The target is a MarR-family transcriptional regulator from Mobiluncus, though the sequence here may be only one domain of it. MarR proteins are bacterial regulators that bind DNA, usually as dimers.

Target: MSEVAKVDKERSALSEQLVYEFHRLVFSANNLIANISADLGMHGKDGDGLLMIWRSEIAGKPLSPSELADGLHITRAAASYLVDRLVNLGYISRQTDPEDRRRAVLRIAESGDKLGHNFVGSVNVDLNGVFADRSNQEIKQFTEMLSEFTDQIGESHHTKSSPKPHKNQ

The binder is a 79-residue minibinder that meets the target mainly through its helices 1 and 3.

Starting design: MEETPEDIILEVFIELLDLKDKSQEYFKKQLEDALKKSDSGSEKSKKLKELLEAVEEAEEQDENDFEDYFEIFEEIRKQ

This is the structural model for those sequences.
């Protein structure tokens, strides 16, 4: 009983620290995107929107402007302004969905794709130093745990359907 | 697709960005709970109230970077 109680308290403390570090990481990631976005002439959620469109491109399921608005939790009017800014910067284009000519979809332009790859490359160089002593399996397990945590938070807030094709790749 | 460590780290990063609004909501609830539990009239309570007001203003301005507010909250919690 005493050994079980010690393990329960230790796990509770570790869980609290994990949640704290998780939120620190989320805020740090958000801050990095905001700083890069500002340096590139973007506003507010422009960088977030570009990353969502890039992710949708990688997944092979391009977003409509309405779906982007839903994903960013902004109005359709705000999403329209955001899309216009990213088009004017040359990072995305509006195209017709080849499966439904009435549906507009957002595609990554060459400069937007290059920007996304440069961003990932820069972050990856920094992280290689941090994870230098970790095995590929450890990194994969960490990635899977974070993905599962993200999915659970999304479902508890009633914001999206459970099945999402955001994890292929 | 390519399953290098870099590709795996990219997927983690993108998924962490999806949590931005949820983490902001979670942080605000932590701050509100800490204020509710603080001794009314204390310096800690005053600092928490000022921080909550700043966070609420940041939300109205559609700011997306709450890292500084989170660091301030952690310093107040340790007092």

The site is mostly helical. Its greasy patches include the target's V26, I33, L51, M52, W54 and V120. Around them lie aromatics (Y20, F27), polar residues (H23, N30, N31) and charges (K45, D48, R55). Structures and outcomes are all computed; nothing here has been measured in a binding experiment.

Each step starts from the current lead, the best design so far, and asks what one or more swaps do.

### Step 1: positions 17 and 64

What happens with L to I at position 17 and N to D at position 64? In the starting design, L17 on helix 1 packs against the target's I33 and L51, while N64, in a loop, sits loosely near N30, G44, K45 and D48.

Predicted affinity is much higher, and this becomes the current lead. I17 now packs on D48, M52 and L72. D64 hydrogen-bonds to N30 and rests on G44 and K45. Its negative charge probably suits K45, despite D48 nearby. The pose also shifts, so the gain can't be assigned to either swap.

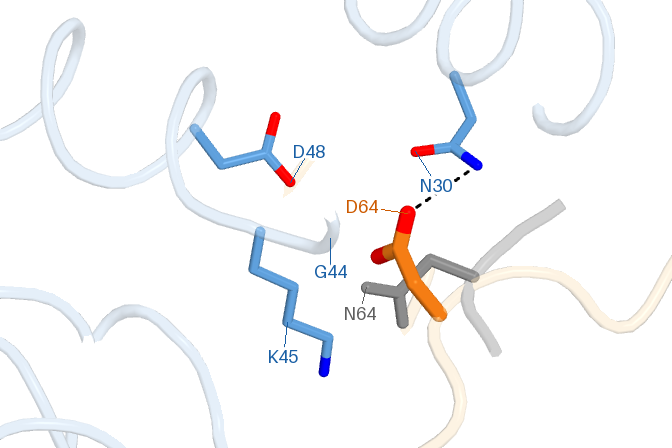
N to D at position 64, near target residues N30, G44, K45 and D48, with the old side chain gray, the new one orange and the target blue. In every panel, a dashed line is a polar contact in that particular model; some don't hold up in repeat predictions, and the text doesn't count them.

### Step 2: positions 18, 26 and 65

Can three swaps work together: D to E at position 18, Y to W at position 26 and D to N at position 65? D18 hydrogen-bonds to the target's H73, Y26 packs on V19 and H23, and loop residue D65 lies close to N30 and N31.

The trio comes out ahead in the prediction and is carried forward. W26 adds Y20 to its partners, and N65 gains a hydrogen bond to N31. E18 gives up H73 for loose contact near M52 and R55. A likely contributor is tryptophan's larger aromatic surface, but the swaps were not separated.

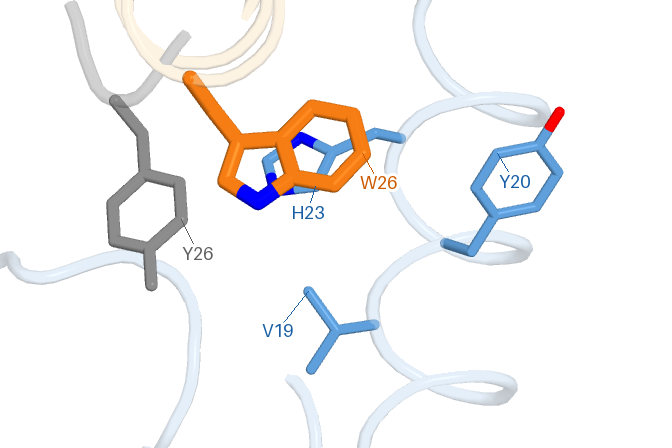
Y to W at position 26, beside target residues V19, Y20 and H23.

### Step 3: positions 6 and 67

How much do two acids matter? The swaps are E to D at position 6 and E to K at position 67. E6 packs on the target's V120; E67, on helix 3, packs on F27, S28 and N31 and hydrogen-bonds to the last two.

The pair is predicted to be harmless, with binding about unchanged, and the current lead stays. D6 still reaches V120. K67 keeps its packing but loses both hydrogen bonds, and the contacts don't explain why that costs so little.

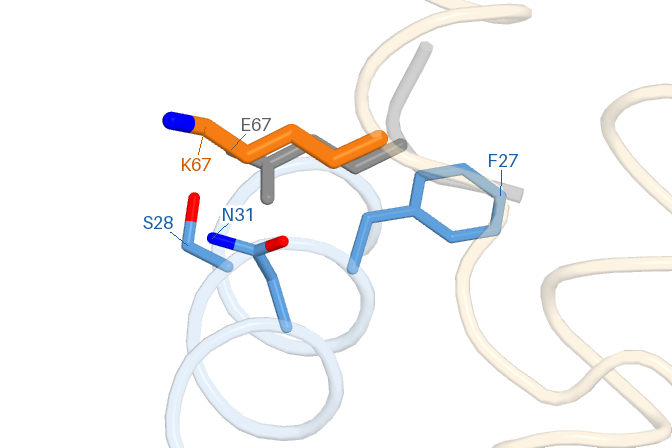
E to K at position 67, facing target residues F27, S28 and N31.

### Step 4: positions 10 and 26

Would phenylalanine serve at two helix 1 positions, with L to F at position 10 and W to F at position 26? L10 packs on the target's W54 and R55, and W26 on V19, Y20 and H23.

The modelled interaction gets much weaker, so the lead is kept. The model offers no trustworthy placement for the new design, leaving no contacts to interpret. Phenylalanine may be too bulky at position 10, but that is only a guess.

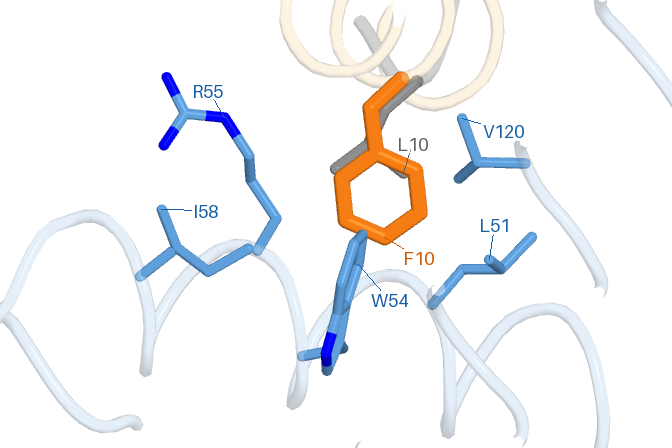
L to F at position 10, near target residues L51, W54, R55, I58 and V120.

### Step 5: positions 22, 26 and 67

What do K to P at position 22, W to Y at position 26 and E to Q at position 67 do together? K22 only grazes the target's E155, W26 packs on V19, Y20 and H23, and E67 packs on F27, S28 and N31 with hydrogen bonds to S28 and N31.

This set is predicted to weaken binding severely, and the lead doesn't change. Again the binding pose is too uncertain to read. Proline tends to disrupt helices, so P22 is a plausible culprit within helix 1, though the other swaps may share the blame.

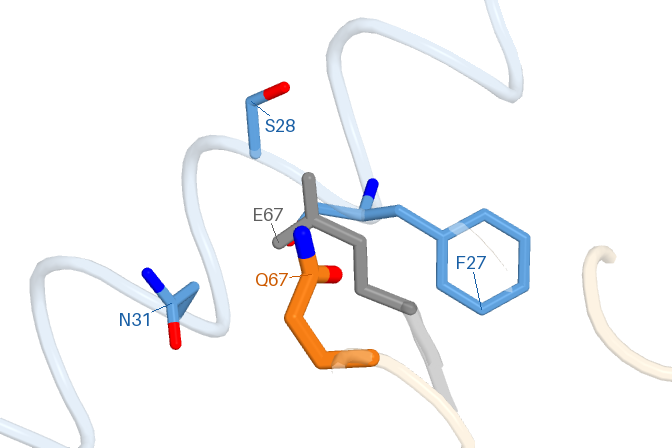
E to Q at position 67, beside target residues F27, S28 and N31.

### Step 6: positions 16 and 77

Does side-chain shape matter at position 16, and charge at position 77? The swaps are L to I and R to E. L16 packs on the target's V26 and A29, and its backbone hydrogen-bonds to N30; R77 packs on Y20.

Predicted affinity is lower, and the lead stands. I16 keeps V26 and A29 but loses the backbone hydrogen bond, while E77 finds no steady partner. Those losses may explain the drop, without showing which matters more.

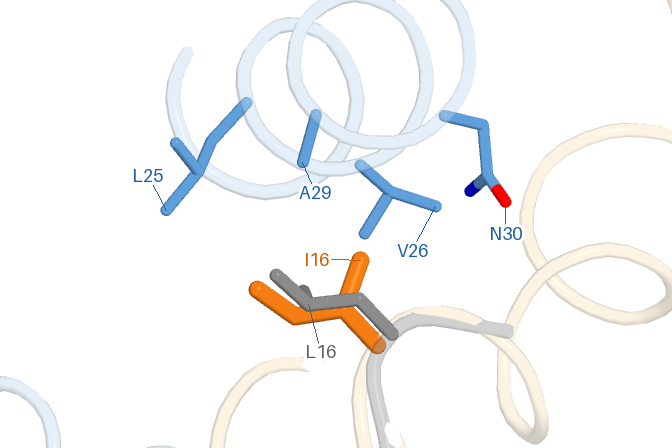
L to I at position 16, near target residues L25, V26, A29 and N30.

### Step 7: positions 6 and 64

Can position 6 turn greasy while the acid at 64 grows longer? The swaps are E to L at position 6 and D to E at position 64. E6 packs on the target's V120, and D64 lies lightly against G44 and K45.

The pair comes out behind in the prediction and is not carried forward. L6 still packs on V120, but E64 moves to A34, and the binder's K20 loses its salt bridge with D48. The longer acid may fit this corner less well.

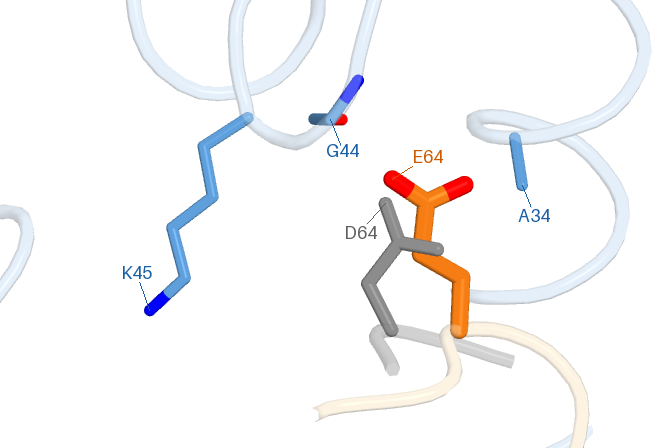
D to E at position 64, near target residues A34, G44 and K45.

### Step 8: positions 6, 64 and 67

What if position 6 becomes aromatic and two acids become basic, with E to F at position 6, D to K at position 64 and E to R at position 67? The old residues touch the target's V120, the G44–K45 corner, and F27, S28 and N31, respectively.

The combination is predicted to be very harmful; the lead remains. No reliable pose emerges, so any reason is tentative. K64 would place a positive charge near K45, which could repel it.

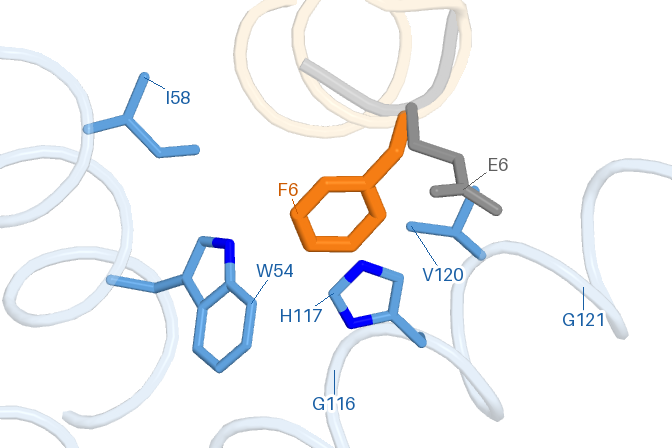
E to F at position 6, near target residues W54, I58, G116, H117, V120 and G121.

### Step 9: positions 14, 62 and 74

How does a polar residue fare at position 14? I to Q there comes with D to E at position 62 and E to K at position 74. I14 packs on the target's L51, M52 and R55; D62 has no steady contact; E74 packs on and hydrogen-bonds to Y20.

Binding is predicted to weaken greatly, and the lead is unchanged. Q14 keeps only R55, K74 merely brushes Y20, and E62 still touches nothing steadily. Polar glutamine probably suits the greasy L51–M52 surface poorly.

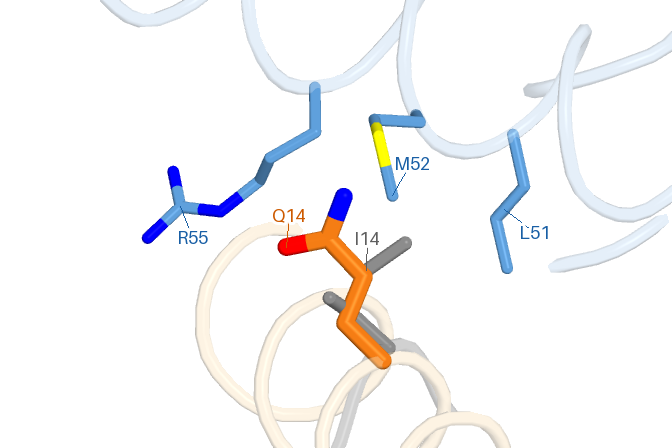
I to Q at position 14, near target residues L51, M52 and R55.

### Step 10: positions 6, 10 and 14

What if position 10 becomes polar too? The swaps are E to L at position 6, L to Q at position 10 and I to Q at position 14. E6 packs on the target's V120, L10 on W54 and R55, and I14 on L51, M52 and R55.

The modelled interaction is far weaker, and the lead holds. L6 keeps V120, Q10 touches W54 and V120, and Q14 retains only R55. Two polar side chains on a largely greasy surface are a likely burden.

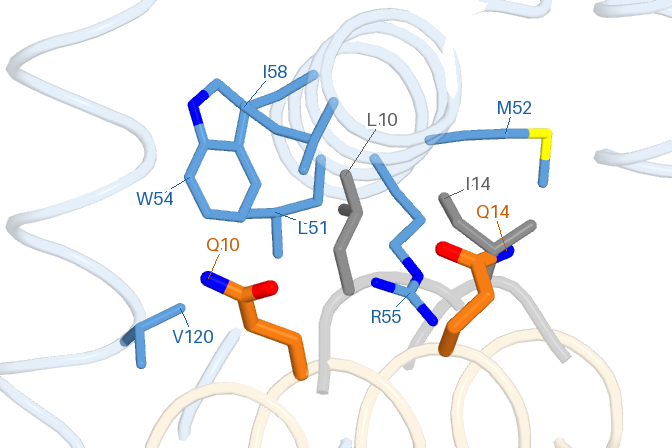
L to Q at position 10 and I to Q at position 14, near target residues L51, M52, W54, R55, I58 and V120.

### Step 11: positions 10, 20 and 21

Can larger or greasier side chains gain more contact? The swaps are L to Y at position 10, K to L at position 20 and D to F at position 21. L10 packs on the target's W54 and R55, K20 packs on N30 and forms a salt bridge with D48, and D21 lightly touches H73.

Predicted affinity falls sharply, so the lead is retained. Y10 reaches W54, I58 and V120, L20 packs on V26, F27 and N30, and F21 packs on H73. Despite this added contact, uncharged L20 cannot pair with D48, which may be part of the cost.

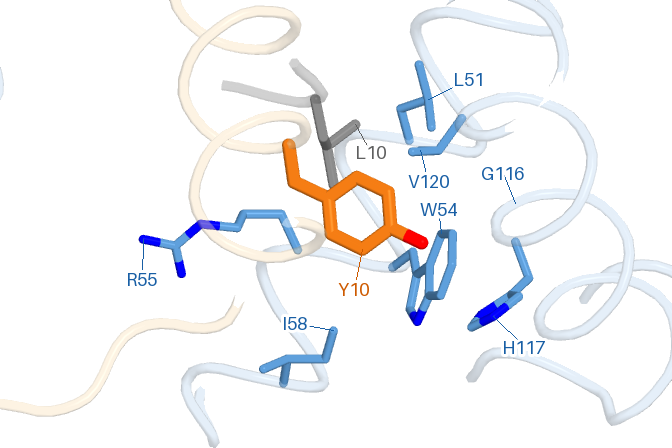
L to Y at position 10, near target residues L51, W54, R55, I58, G116, H117 and V120.

### Step 12: positions 26 and 74

Is a smaller aromatic enough at position 26, and an aromatic acceptable at 74? The swaps are W to F and E to Y. W26 packs on the target's V19, Y20 and H23; E74 packs on and hydrogen-bonds to Y20.

The design lands far behind in the prediction, and the lead persists. F26 keeps V19 and H23 but loses Y20. Y74 still packs on Y20, without the hydrogen bond. Phenylalanine's smaller surface may contribute.

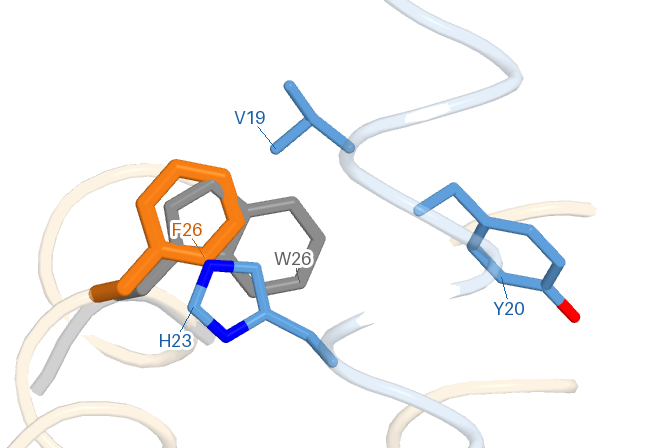
W to F at position 26, beside target residues V19, Y20 and H23.

### Step 13: positions 17 and 26

Does a longer, more flexible side chain suit position 17? I to M there is paired with W to Y at position 26. I17 packs on the target's I33 and D48, and W26 on V19, Y20 and H23.

The pair is predicted to be strongly harmful; the lead survives. M17 keeps both partners and adds M52, so its own contacts don't explain the fall. Y26 loses Y20, perhaps because it is smaller than tryptophan.

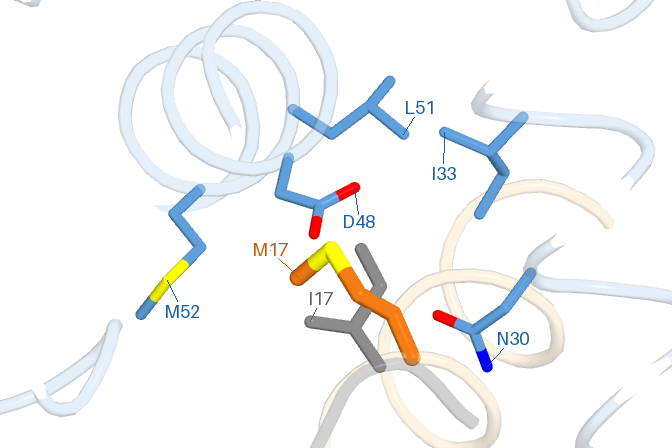
I to M at position 17, near target residues N30, I33, D48, L51 and M52.

### Step 14: positions 16 and 74

What does L to I at position 16 do alongside E to W at position 74? L16 packs on the target's V26 and A29 and has its backbone hydrogen bond to N30; E74 packs on and hydrogen-bonds to Y20.

Binding is predicted to be much weaker, leaving the lead in place. The pose shifts: I16 packs on L25 and V26 but loses the backbone bond, and W74 packs on Y20 without hydrogen-bonding. Added bulk at 74 apparently doesn't make up for the lost polar contacts.

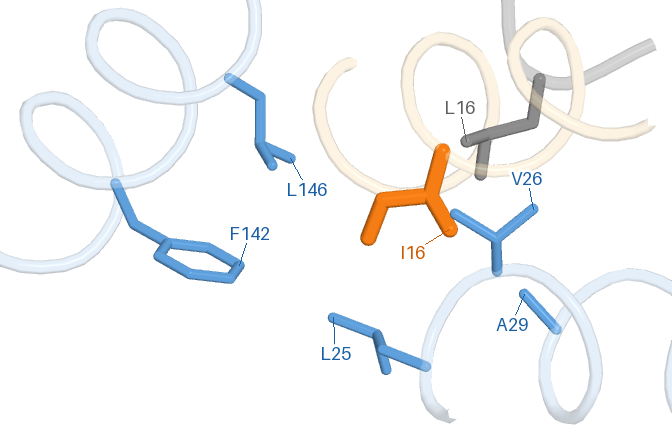
L to I at position 16, near target residues L25, V26, A29, F142 and L146.

### Step 15: positions 11, 62 and 66

Can three side chains be shortened or made neutral: E to D at position 11, D to N at position 62 and F to N at position 66? E11 packs on and forms a salt bridge with the target's R55, D62 has no steady partner, and F66 packs on F27.

The modelled interaction weakens dramatically, and the lead stays put. D11 keeps the salt bridge but not the packing, N62 only skims K45 and I74, and N66 barely meets F27. Small, polar asparagine likely replaces an aromatic poorly here.

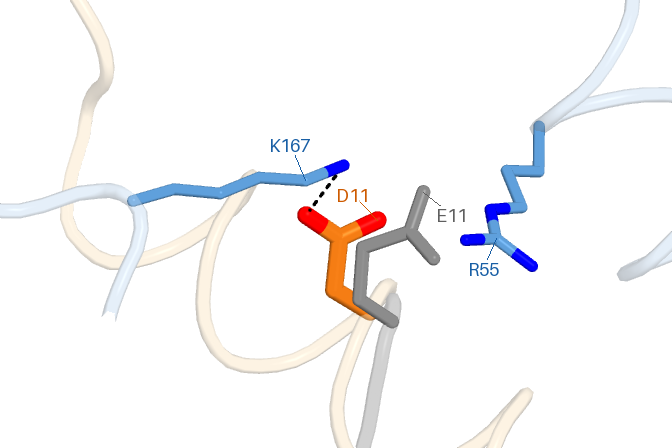
E to D at position 11, near target residues R55 and K167.

### Step 16: positions 16 and 20

What if position 16 shrinks while position 20 stays positive? The swaps are L to A and K to R. L16 packs on the target's V26 and A29, with its backbone bonded to N30; K20 packs on N30 and forms a salt bridge with D48.

Together they are predicted to be helpful, and this design becomes the current lead. A16 gives up the side-chain packing but keeps the backbone hydrogen bond. R20 keeps the salt bridge and adds a hydrogen bond to N30, a likely benefit even with K45 close by.

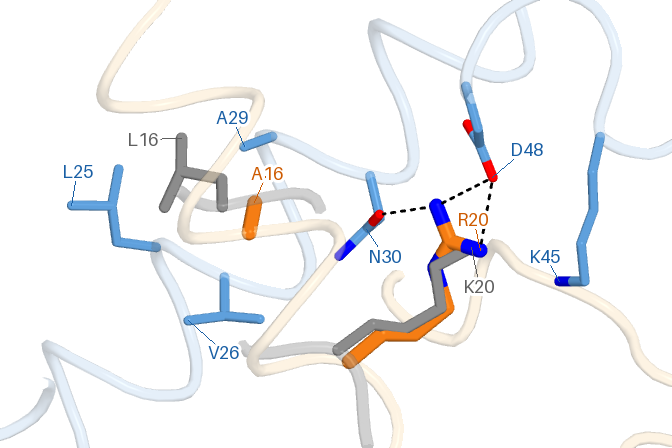
L to A at position 16 and K to R at position 20, near target residues L25, V26, A29, N30, K45 and D48.

### Step 17: positions 10, 14 and 17

How finely tuned is the greasy face of helix 1? The swaps are L to M at position 10, I to T at position 14 and I to V at position 17. L10 packs on the target's L51, W54 and R55, I14 on L51, M52 and R55, and I17 on I33 and D48.

Predicted affinity is far lower, and the lead is kept. M10 packs on L51, W54 and F119. T14's side chain hydrogen-bonds to the backbone of L51 and packs on M52 and R55. V17 retains only D48, perhaps because it is smaller.

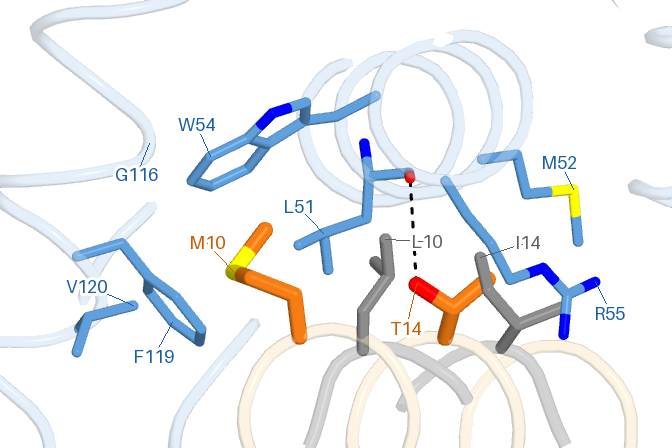
L to M at position 10 and I to T at position 14, near target residues L51, M52, W54, R55, G116, F119 and V120.

### Step 18: positions 12 and 14

Can extra bulk at position 12 offset a small residue at 14? The swaps are V to L and I to A. V12 lightly touches the target's A29, while I14 packs on L51, M52 and R55.

The pair comes out behind in the prediction, so the lead stands. L12 packs on L25, but A14 reaches only R55. Alanine is probably too small to cover L51 and M52.

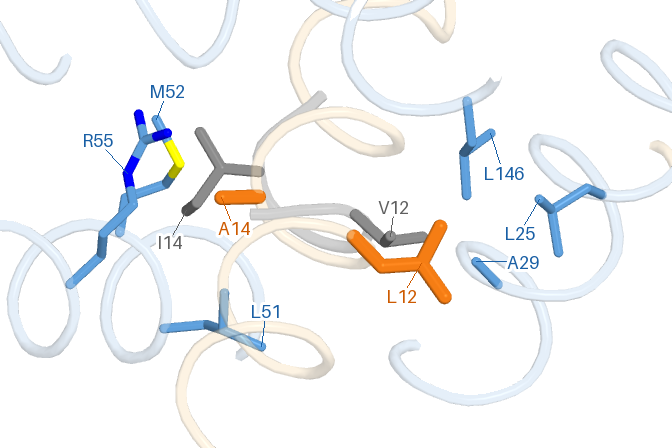
V to L at position 12 and I to A at position 14, near target residues L25, A29, L51, M52, R55 and L146.

### The overall best

The best design is the one from step 16, and its predicted affinity is much higher than the starting design's. It combines I17, D64, E18, W26, N65, A16 and R20.

Final design: MEETPEDIILEVFIEAIELRDKSQEWFKKQLEDALKKSDSGSEKSKKLKELLEAVEEAEEQDEDNFEDYFEIFEEIRKQ

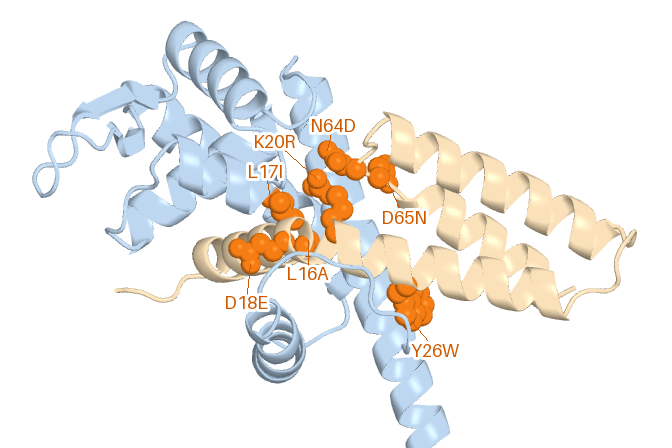
The whole final complex, with the target pale blue, the binder pale orange and the side chains that differ from the start shown as orange spheres.

### What this target wants from a binder

The predictions favor a greasy face on helix 1. Position 10 does best with leucine against the target's L51, W54 and R55, and position 14 with isoleucine against L51, M52 and R55. Every replacement tried there came out behind, always alongside other swaps. Isoleucine is also the best choice seen at 17, while at 16 small alanine is in the best design and isoleucine fell behind twice.

Around that face, charge and polarity should match the target. A positive residue at 20 can pair with D48, with arginine in the best design. Aspartate at 64 suits the K45 corner better than the glutamate or lysine designs did, and asparagine at 65 can bond to N31. Glutamate at 11 pairs with R55, and glutamate at 74 bonds to Y20.

Tryptophan is favored at 26, beside Y20 and H23, and phenylalanine at 66, against F27. Position 67 looks more tolerant: lysine there, with aspartate at 6, changed little.

What to avoid is polar side chains facing L51 and M52, proline within helix 1, and extra contact bought by giving up a charge pair. Most swaps were tested in groups, so these are leanings rather than proven rules for single positions.